The target is a bacterial Roadblock/LAMTOR2 domain-containing protein: MANLNEVCQNIVSDVQDALACGVVDLNTGMMMGVHHTVPYFTQSYLDAVAAAAVEMMRGKTVRRVEQLISKHRGVETKEVFEEIFINSANVFHFMALIRAKQSLVVLVTKKTTNQGMGWASLRASMDDIIAALP

The starting binder is a 121-residue nanobody: QVQLVESGGALVQPGGSLRLSCAASGFTGGFIYARWYRQAPGKEREWVAGINLVNGRIKYEDSVKGRFTISRDDARNTVYLQMNSLKPEDTAVYYCAKIEMTPGYGVKFYWGQGTQVTVSS

The predicted pose of the binder on its target:
């Protein structure tokens, strides 16, 4: 039976130049599973990255924008982000919501990575991630 | 259109070996992954082994590493699972899955109907 760390390891193995894959609980901010190839990633560092990912998906700034949209539309709009892609100076981030488990999967790669394969690997792994989450 | 057929499941004694095959027919030009899953009675289906058909990378679930070997024959559009040193806990229906990339980098799973492997203690 594959645990969540093994699922993350499989994603990193599937994607050329992948650096890390992790699954974060959106309610607690806890890293539920992780695999990475970067030797200096301490648990303290990974916890900070997880908290930042939660803020990007459902943080105070996002909620404020959602409140403004809700007022304008006259209908409640919240927790609407499903995927986030970040093209940064040195890395790509692929982030996808697992709404059934209120969790976020995050894949970090070098910018030499094929973006289509990054998304396909995440999407092909969703059922395996769900099965490995409590 | 696309059909996957597993074969090779049988009853075998502990320590024995089996080779499973997953043959694909129909239009098959877009597969990016092939995987083996298994489901024991009363348990959820679990991932066993996978191969990235684009880059050739292979991964195994920890409990089968060193005992099982996934391989491919592209000319026959077939993926294999060689299972050695079989244990009673390997008893399950084994499923082949192949994954096609769809527009927008989506994925579509194709499943076979499964083949029964039974390892008697």
């Amino acid at each position: 039976m594959a645990n969540l760390n093994e699922v993350c390891q499989n994603i990193v193995s599937d994607v050329q130049d992948a650096l890390a894959c992790g699954v974060v609980d959106l309610n607690t901010g806890m890293m539920m599973g992780v695999h990475h190839t970067v030797p200096y990633f301490t648990q303290s560092y990974l916890d900070a990255v997880a908290a930042a990912a939660v803020e990007m998906m459902r943080g105070k700034t996002v909620r404020r924008v959602e409140q403004l949209i809700s007022k304008h539309r006259g209908v409640e709009t919240k927790e609407v982000f499903e995927e986030i892609f970040i093209n940064s100076a040195n890395v790509f981030h692929f982030m996808a919501l697992i709404r059934a488990k209120q969790s976020l999967v995050v894949l970090v790669t070098k910018k030499t990575t094929n973006q289509g394969m990054g998304w396909a690997s995440l999407r092909a792994s969703m059922d395996d991630i769900i099965a490995a989450l409590p | 259109q696309v059909q996957l057929v597993e074969s090779g499941g049988a009853l075998v004694q502990p320590g024995g070996s089996l080779r499973l095959s997953c043959a694909a027919s129909g239009f098959t030009g877009g597969f990016i992954y092939a995987r083996w899953y298994r489901q024991a009675p009363g348990k959820e289906r679990e991932w066993v082994a996978g191969i990235n058909l684009v880059n050739g990378r292979i991964k195994y679930e920890d409990s089968v590493k060193g005992r099982f070997t996934i391989s491919r024959d592209d000319a026959r559009n077939t993926v294999y699972l060689q299972m050695n040193s079989l244990k009673p806990e390997d008893t399950a229906v084994y499923y082949c899955a192949k994954i096609e990339m769809t527009p927008g980098y989506g994925v579509k799973f194709y499943w076979g109907q499964g083949t029964q492997v039974t390892v008697s203690s």

The site spans the target's N-terminal region, including N10, S13 and D14, and a helical stretch from G116 to D128. The nanobody meets it with its framework and all three binding loops, CDR1 to CDR3. Numbering is sequential along each chain, with no antibody scheme.

Every structure and binding verdict here is a prediction from modeling, not a measurement. Each candidate makes replacements in the parent, the best binder so far.

## Candidate 1: Y33F+R57N

In CDR1, Y33 rests against target D14, M117, S121 and A124, while R57 in CDR2 grazes S13. The binder bearing Y33F+R57N is predicted to stick better, and becomes the parent.

F33 keeps the same neighbors, and N57 hydrogen-bonds to the S13 backbone. Binder I32 and M101 now reach target M117, and binder R35 gains a salt bridge to D14. Dropping the hydroxyl may suit the greasy patch around M117, though either replacement could be responsible.

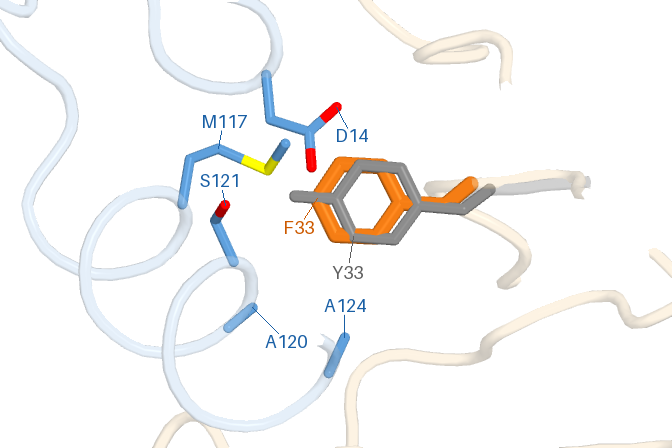
Y33F, with the old side chain in gray, the new in orange, and target residues including D14, M117, S121 and A124 in blue. Throughout, dashed lines are the polar contacts of just the one model drawn; the text follows the consensus of the predictions, so the two can differ.

## Candidate 2: N55L+K59N+Y105V+V107Y

N55 skims target S13, D14 and Q16, and K59 lies against Q9, N10 and S13. In CDR3, Y105 touches target G116, W119 and R123, and V107 covers A120, R123 and A124. When introduced together, these replacements severely impair predicted binding, so the parent stays.

No reliable pose emerges. Tyrosine may be too large for valine's seat against the helix, but it is only one of four suspects.

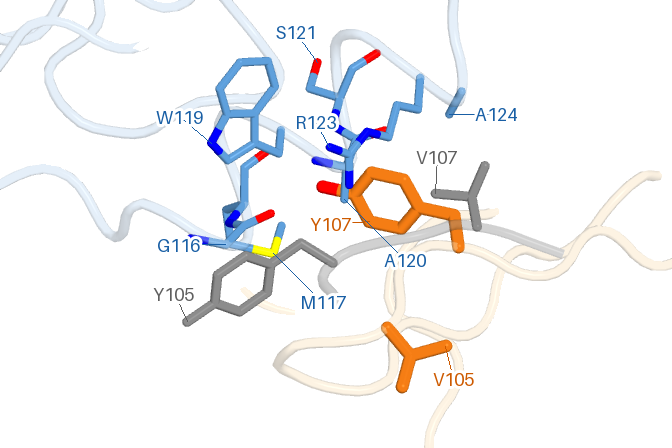
V107Y+Y105V laid onto the parent's pose, beside target G116, W119, A120, R123 and A124.

## Candidate 3: F33V+N57V

F33 sits among target D14, M117, S121 and A124, and N57 bonds to the S13 backbone. With valine at both positions, the modeled grip is far looser, and the pair is dropped.

The binder cannot be placed with confidence. Valine probably fills less space than the ring did, and its side chain cannot form hydrogen bonds.

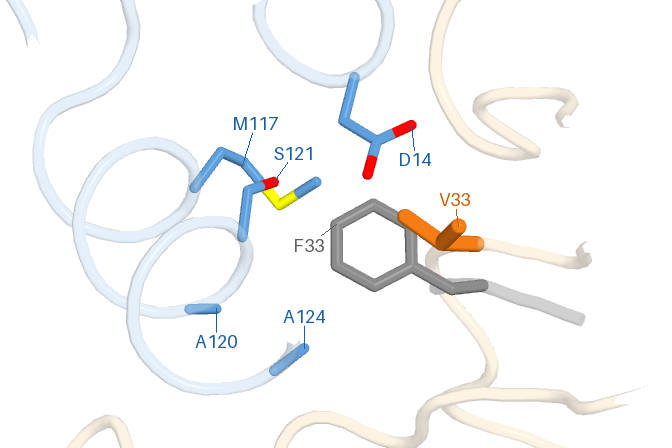
F33V among target D14, M117, S121 and A124.

## Candidate 4: V54F+V107W

V54 touches target M117, while V107 meets A120, R123 and A124. Under V54F+V107W, predicted affinity goes down sharply, and the parent stands.

Without a trustworthy pose, crowding by one or both rings is only an inference, though it fits the earlier loss involving V107Y.

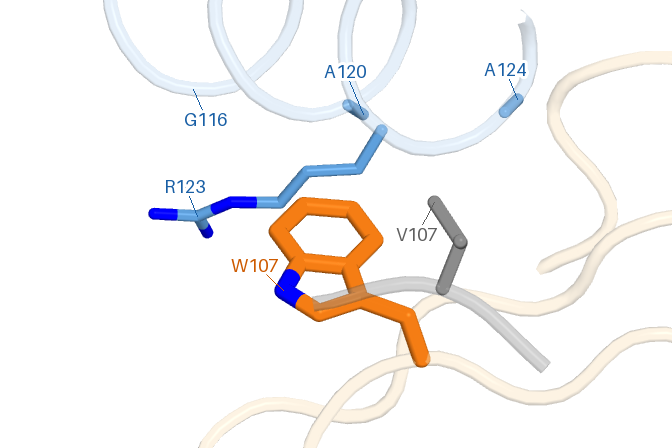
V107W overlaid on the parent's pose, near target A120, R123 and A124.

## Candidate 5: N55M+K59T+V107Y+F109L

N55 brushes target S13, D14 and Q16, and K59 contacts Q9, N10 and S13. Binder V107 and F109 share target A124. Here's the deal with this variant: it is expected to bind far worse, and is set aside.

Its contacts are unresolved. A large ring at 107 again accompanies a steep loss, although never as the only change.

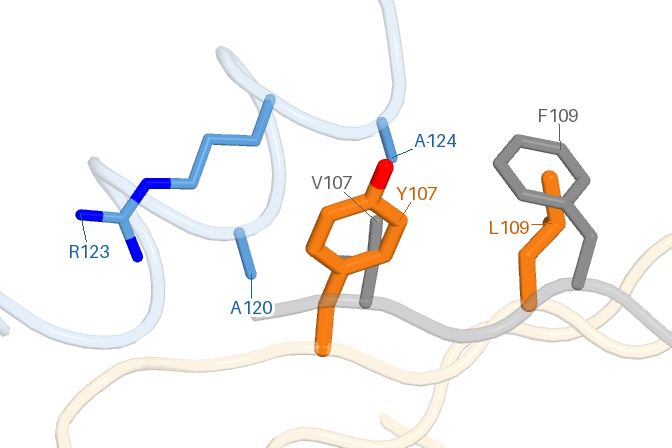
V107Y+F109L beside target A120, R123 and A124.

## Candidate 6: F33Y+N57R+T102V+G106D

Two replacements restore starting residues, at F33 beside target M117 and at N57 beside S13. T102 has no stable contact, and G106 just reaches target R123. The binder bearing all four is predicted to stick worse than the parent, which stays.

Y33 and I32 lose target M117. Binder R35 loses its bridge to D14, and binder E46 its bond to M1. Since R57 still bonds to S13, the returning hydroxyl is a plausible cause, though not an isolated one.

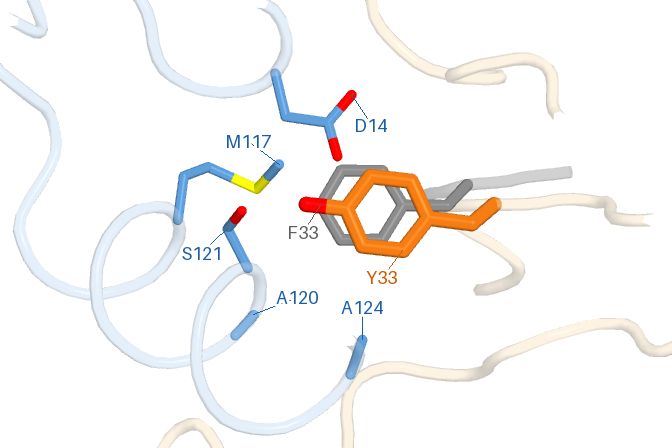
F33Y with target D14, M117, S121 and A124.

## Candidate 7: N57F+K59Y

N57 bonds to the target's S13 backbone, and K59 lies along Q9, N10 and S13. Introducing N57F+K59Y greatly impairs computed binding, so neither is kept.

There is no dependable pose to inspect. This polar stretch of the target may be a poor match for two bulky rings.

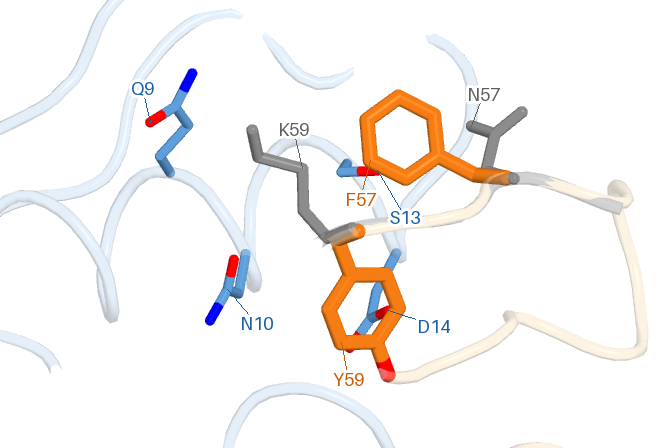
K59Y+N57F placed on the parent's pose, with target Q9, N10, S13 and D14.

## Candidate 8: Y105G+G106N

Y105 leans on target G116 and W119 and bonds to R123 through its backbone, while G106 only grazes R123. As for this pair, it is predicted to bind more tightly, and gives us a new parent.

G105 keeps the R123 bond and adds a backbone-to-backbone hydrogen bond with target A120. N106 also bonds to R123. Binder M101 gains A120 and W47 gains A2, while R35 lets go of target D14 and V54 of M117. Glycine may let the loop settle closer as asparagine supplies a polar partner, but their contributions cannot be separated.

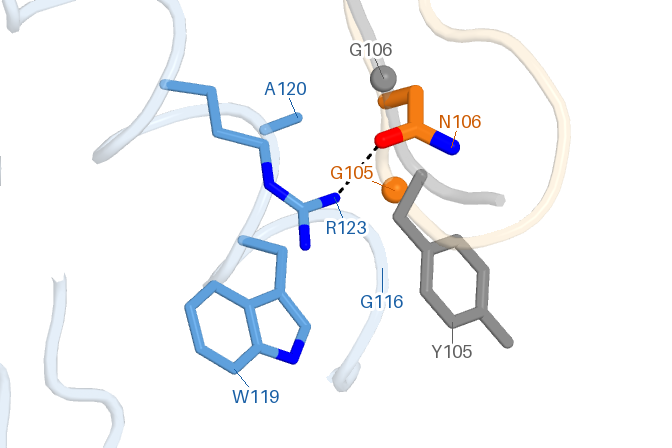
Y105G+G106N beside target G116, W119, A120 and R123.

## Candidate 9: R35F+N106E

R35 touches target A124, bonds to its backbone and forms a salt bridge with D128. N106 bonds to target R123. Under R35F+N106E, modeled affinity plunges, and the parent is retained.

No convincing pose remains. Glutamate could in principle pair with R123, whereas phenylalanine cannot make arginine's polar bonds, so R35F seems the likelier cause.

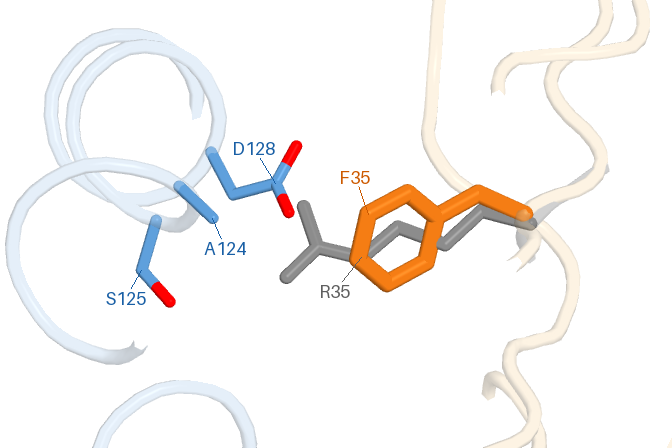
R35F superimposed on the parent's pose, near target A124, S125 and D128.

## Candidate 10: G104W+G105V

Both glycines bond to target R123 through their backbones, and G105 also bonds to A120. The verdict on this variant is far worse predicted binding, so the glycines stay.

The pose is uncertain. Added side chains may block the close approach or the loop shape those bonds require.

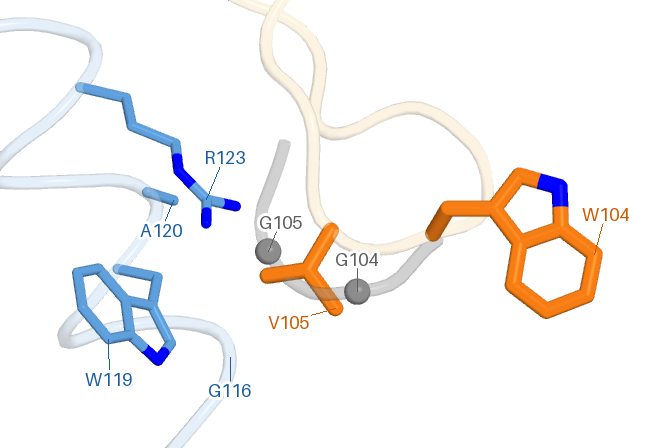
G104W+G105V with target G116, W119, A120 and R123.

## Candidate 11: R35W+N106Q

In the parent, R35 holds target A124 and D128, and N106 holds R123. The binder bearing R35W+N106Q is predicted to stick far less well, and is discarded.

Its placement is unreliable. Glutamine preserves the amide at 106, so suspicion falls mainly on trading a charged arginine for a bulky, neutral ring.

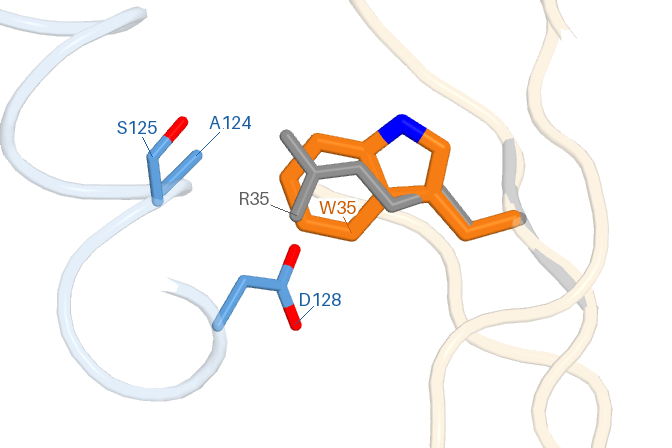
R35W laid onto the parent's pose, beside target A124, S125 and D128.

## Candidate 12: G30N+V54G+N55L+I58T

G30, V54 and I58 have no lasting target contact in this parent, and N55 only brushes target S13 and D14. When introduced together, the replacements improve predicted binding, and all four carry forward.

L55 now rests on target Q16, and binder K59 gains a salt bridge to D14. Leucine may offer a better surface for Q16's methylene groups. The other three still make no steady contact but could help by reshaping the loops.

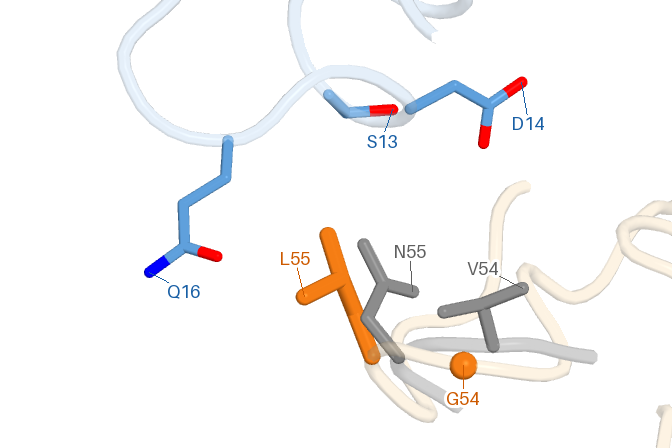
N55L+V54G near target S13, D14 and Q16.

## Candidate 13: R35N+N57E

R35 engages target A124 and D128, while N57 bonds to the S13 backbone. With this pair, computed binding is far looser, and the parent stays.

No pose is credible enough to read. Asparagine lacks arginine's reach and charge, and glutamate may be repelled by target D14. Loss of the positive charge is common to all three replacements tried at 35.

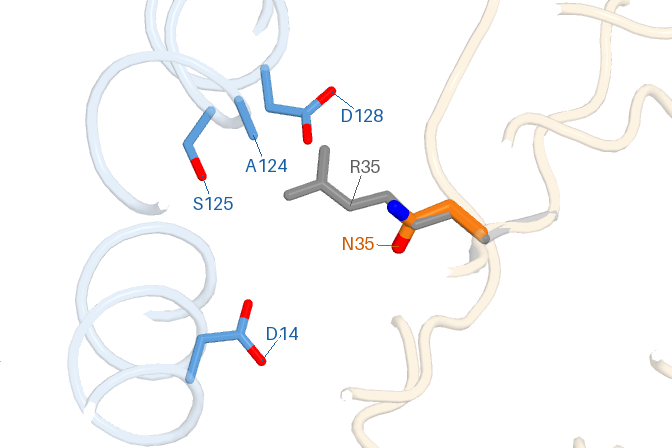
R35N overlaid on the parent's pose, with target D14, A124 and D128.

## Candidate 14: A34S+F109H

A34 makes no stable contact, and F109 rests on target A124. Under A34S+F109H, expected affinity falls steeply, so the pair is rejected.

The binder finds no clear placement. Histidine, smaller and more polar, may cover A124's methyl group poorly.

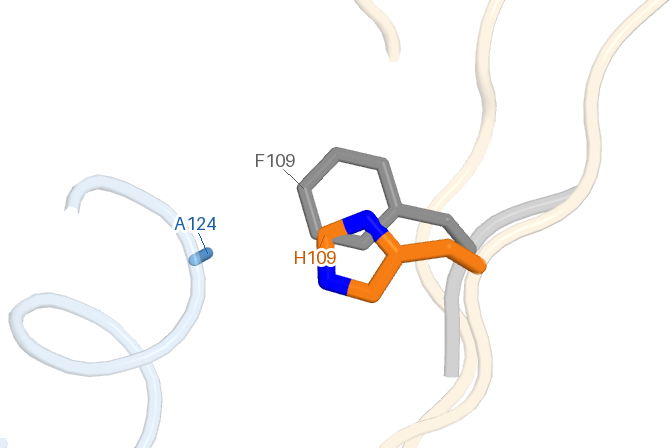
F109H placed on the parent's pose, next to target A124.

## Candidate 15: G29F+A34S

Neither G29 nor A34, both in CDR1, consistently touches the target. Here the story is about the same predicted binding, and the parent is unchanged.

The new residues also stay off the interface, although binder I99 picks up target A124. Because A34S is tolerated here, F109H looks like the main problem in candidate 14.

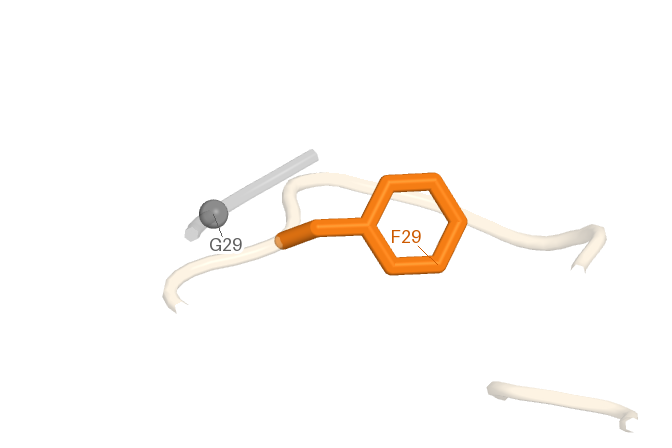
G29F, with no target residue close enough to draw.

## Candidate 16: T102L+K108E

T102 and K108 belong to CDR3 but have no steady target partner. The binder bearing T102L+K108E is predicted to stick about as well as the parent, which is kept.

Neither new side chain engages the target, and binder E46 stops resting against M1. Even a charge reversal seems to matter little at a position without a partner.

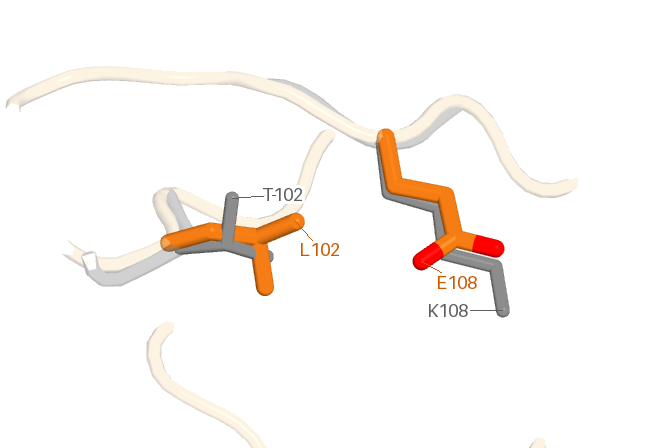
T102L+K108E, with no target residue near enough to show.

## What this target wants

The best design is candidate 12, carrying G30N+Y33F+V54G+N55L+R57N+I58T+Y105G+G106N. It is predicted to bind far better than the start, with moderate confidence in the modeled interface.

Its sequence is: QVQLVESGGALVQPGGSLRLSCAASGFTGNFIFARWYRQAPGKEREWVAGINLGLGNTKYEDSVKGRFTISRDDARNTVYLQMNSLKPEDTAVYYCAKIEMTPGGNVKFYWGQGTQVTVSS

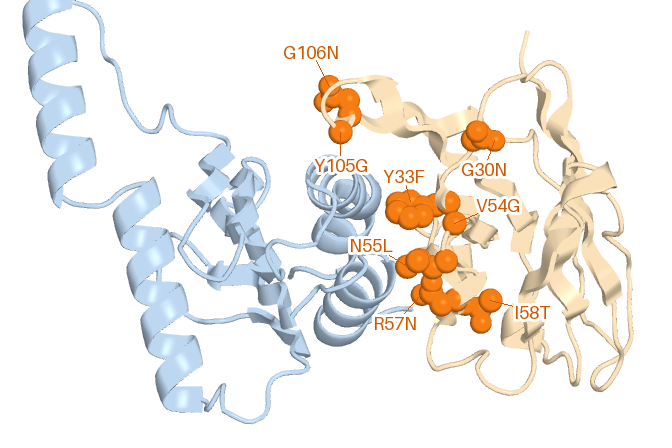
The final complex, with the target in pale blue, the binder in pale orange, and side chains that differ from the start as orange spheres.

The predictions favor a close-fitting nonpolar surface over target M117, A120 and A124, supplied by binder I32, F33, M101, a compact V107 and an aromatic F109. Beside it, they favor arginine at 35 to pair with target D128, and glycines at 104 and 105 followed by asparagine at 106 to hydrogen-bond with target R123.

Along the target's N-terminal region, the favored partners are mostly polar: binder N52 and N57 for the backbones of D14 and S13, and K59 for D14's charge. Binder L55 covers target Q16, while framework E46, W47 and E61 meet the start of the target chain.

The predictions argue against large rings at 107 or at 57 and 59, bulk at both 104 and 105, valines at 33 and 57, histidine at 109, and giving up R35. Every candidate changes several residues at once, so these preferences for individual positions remain inferences.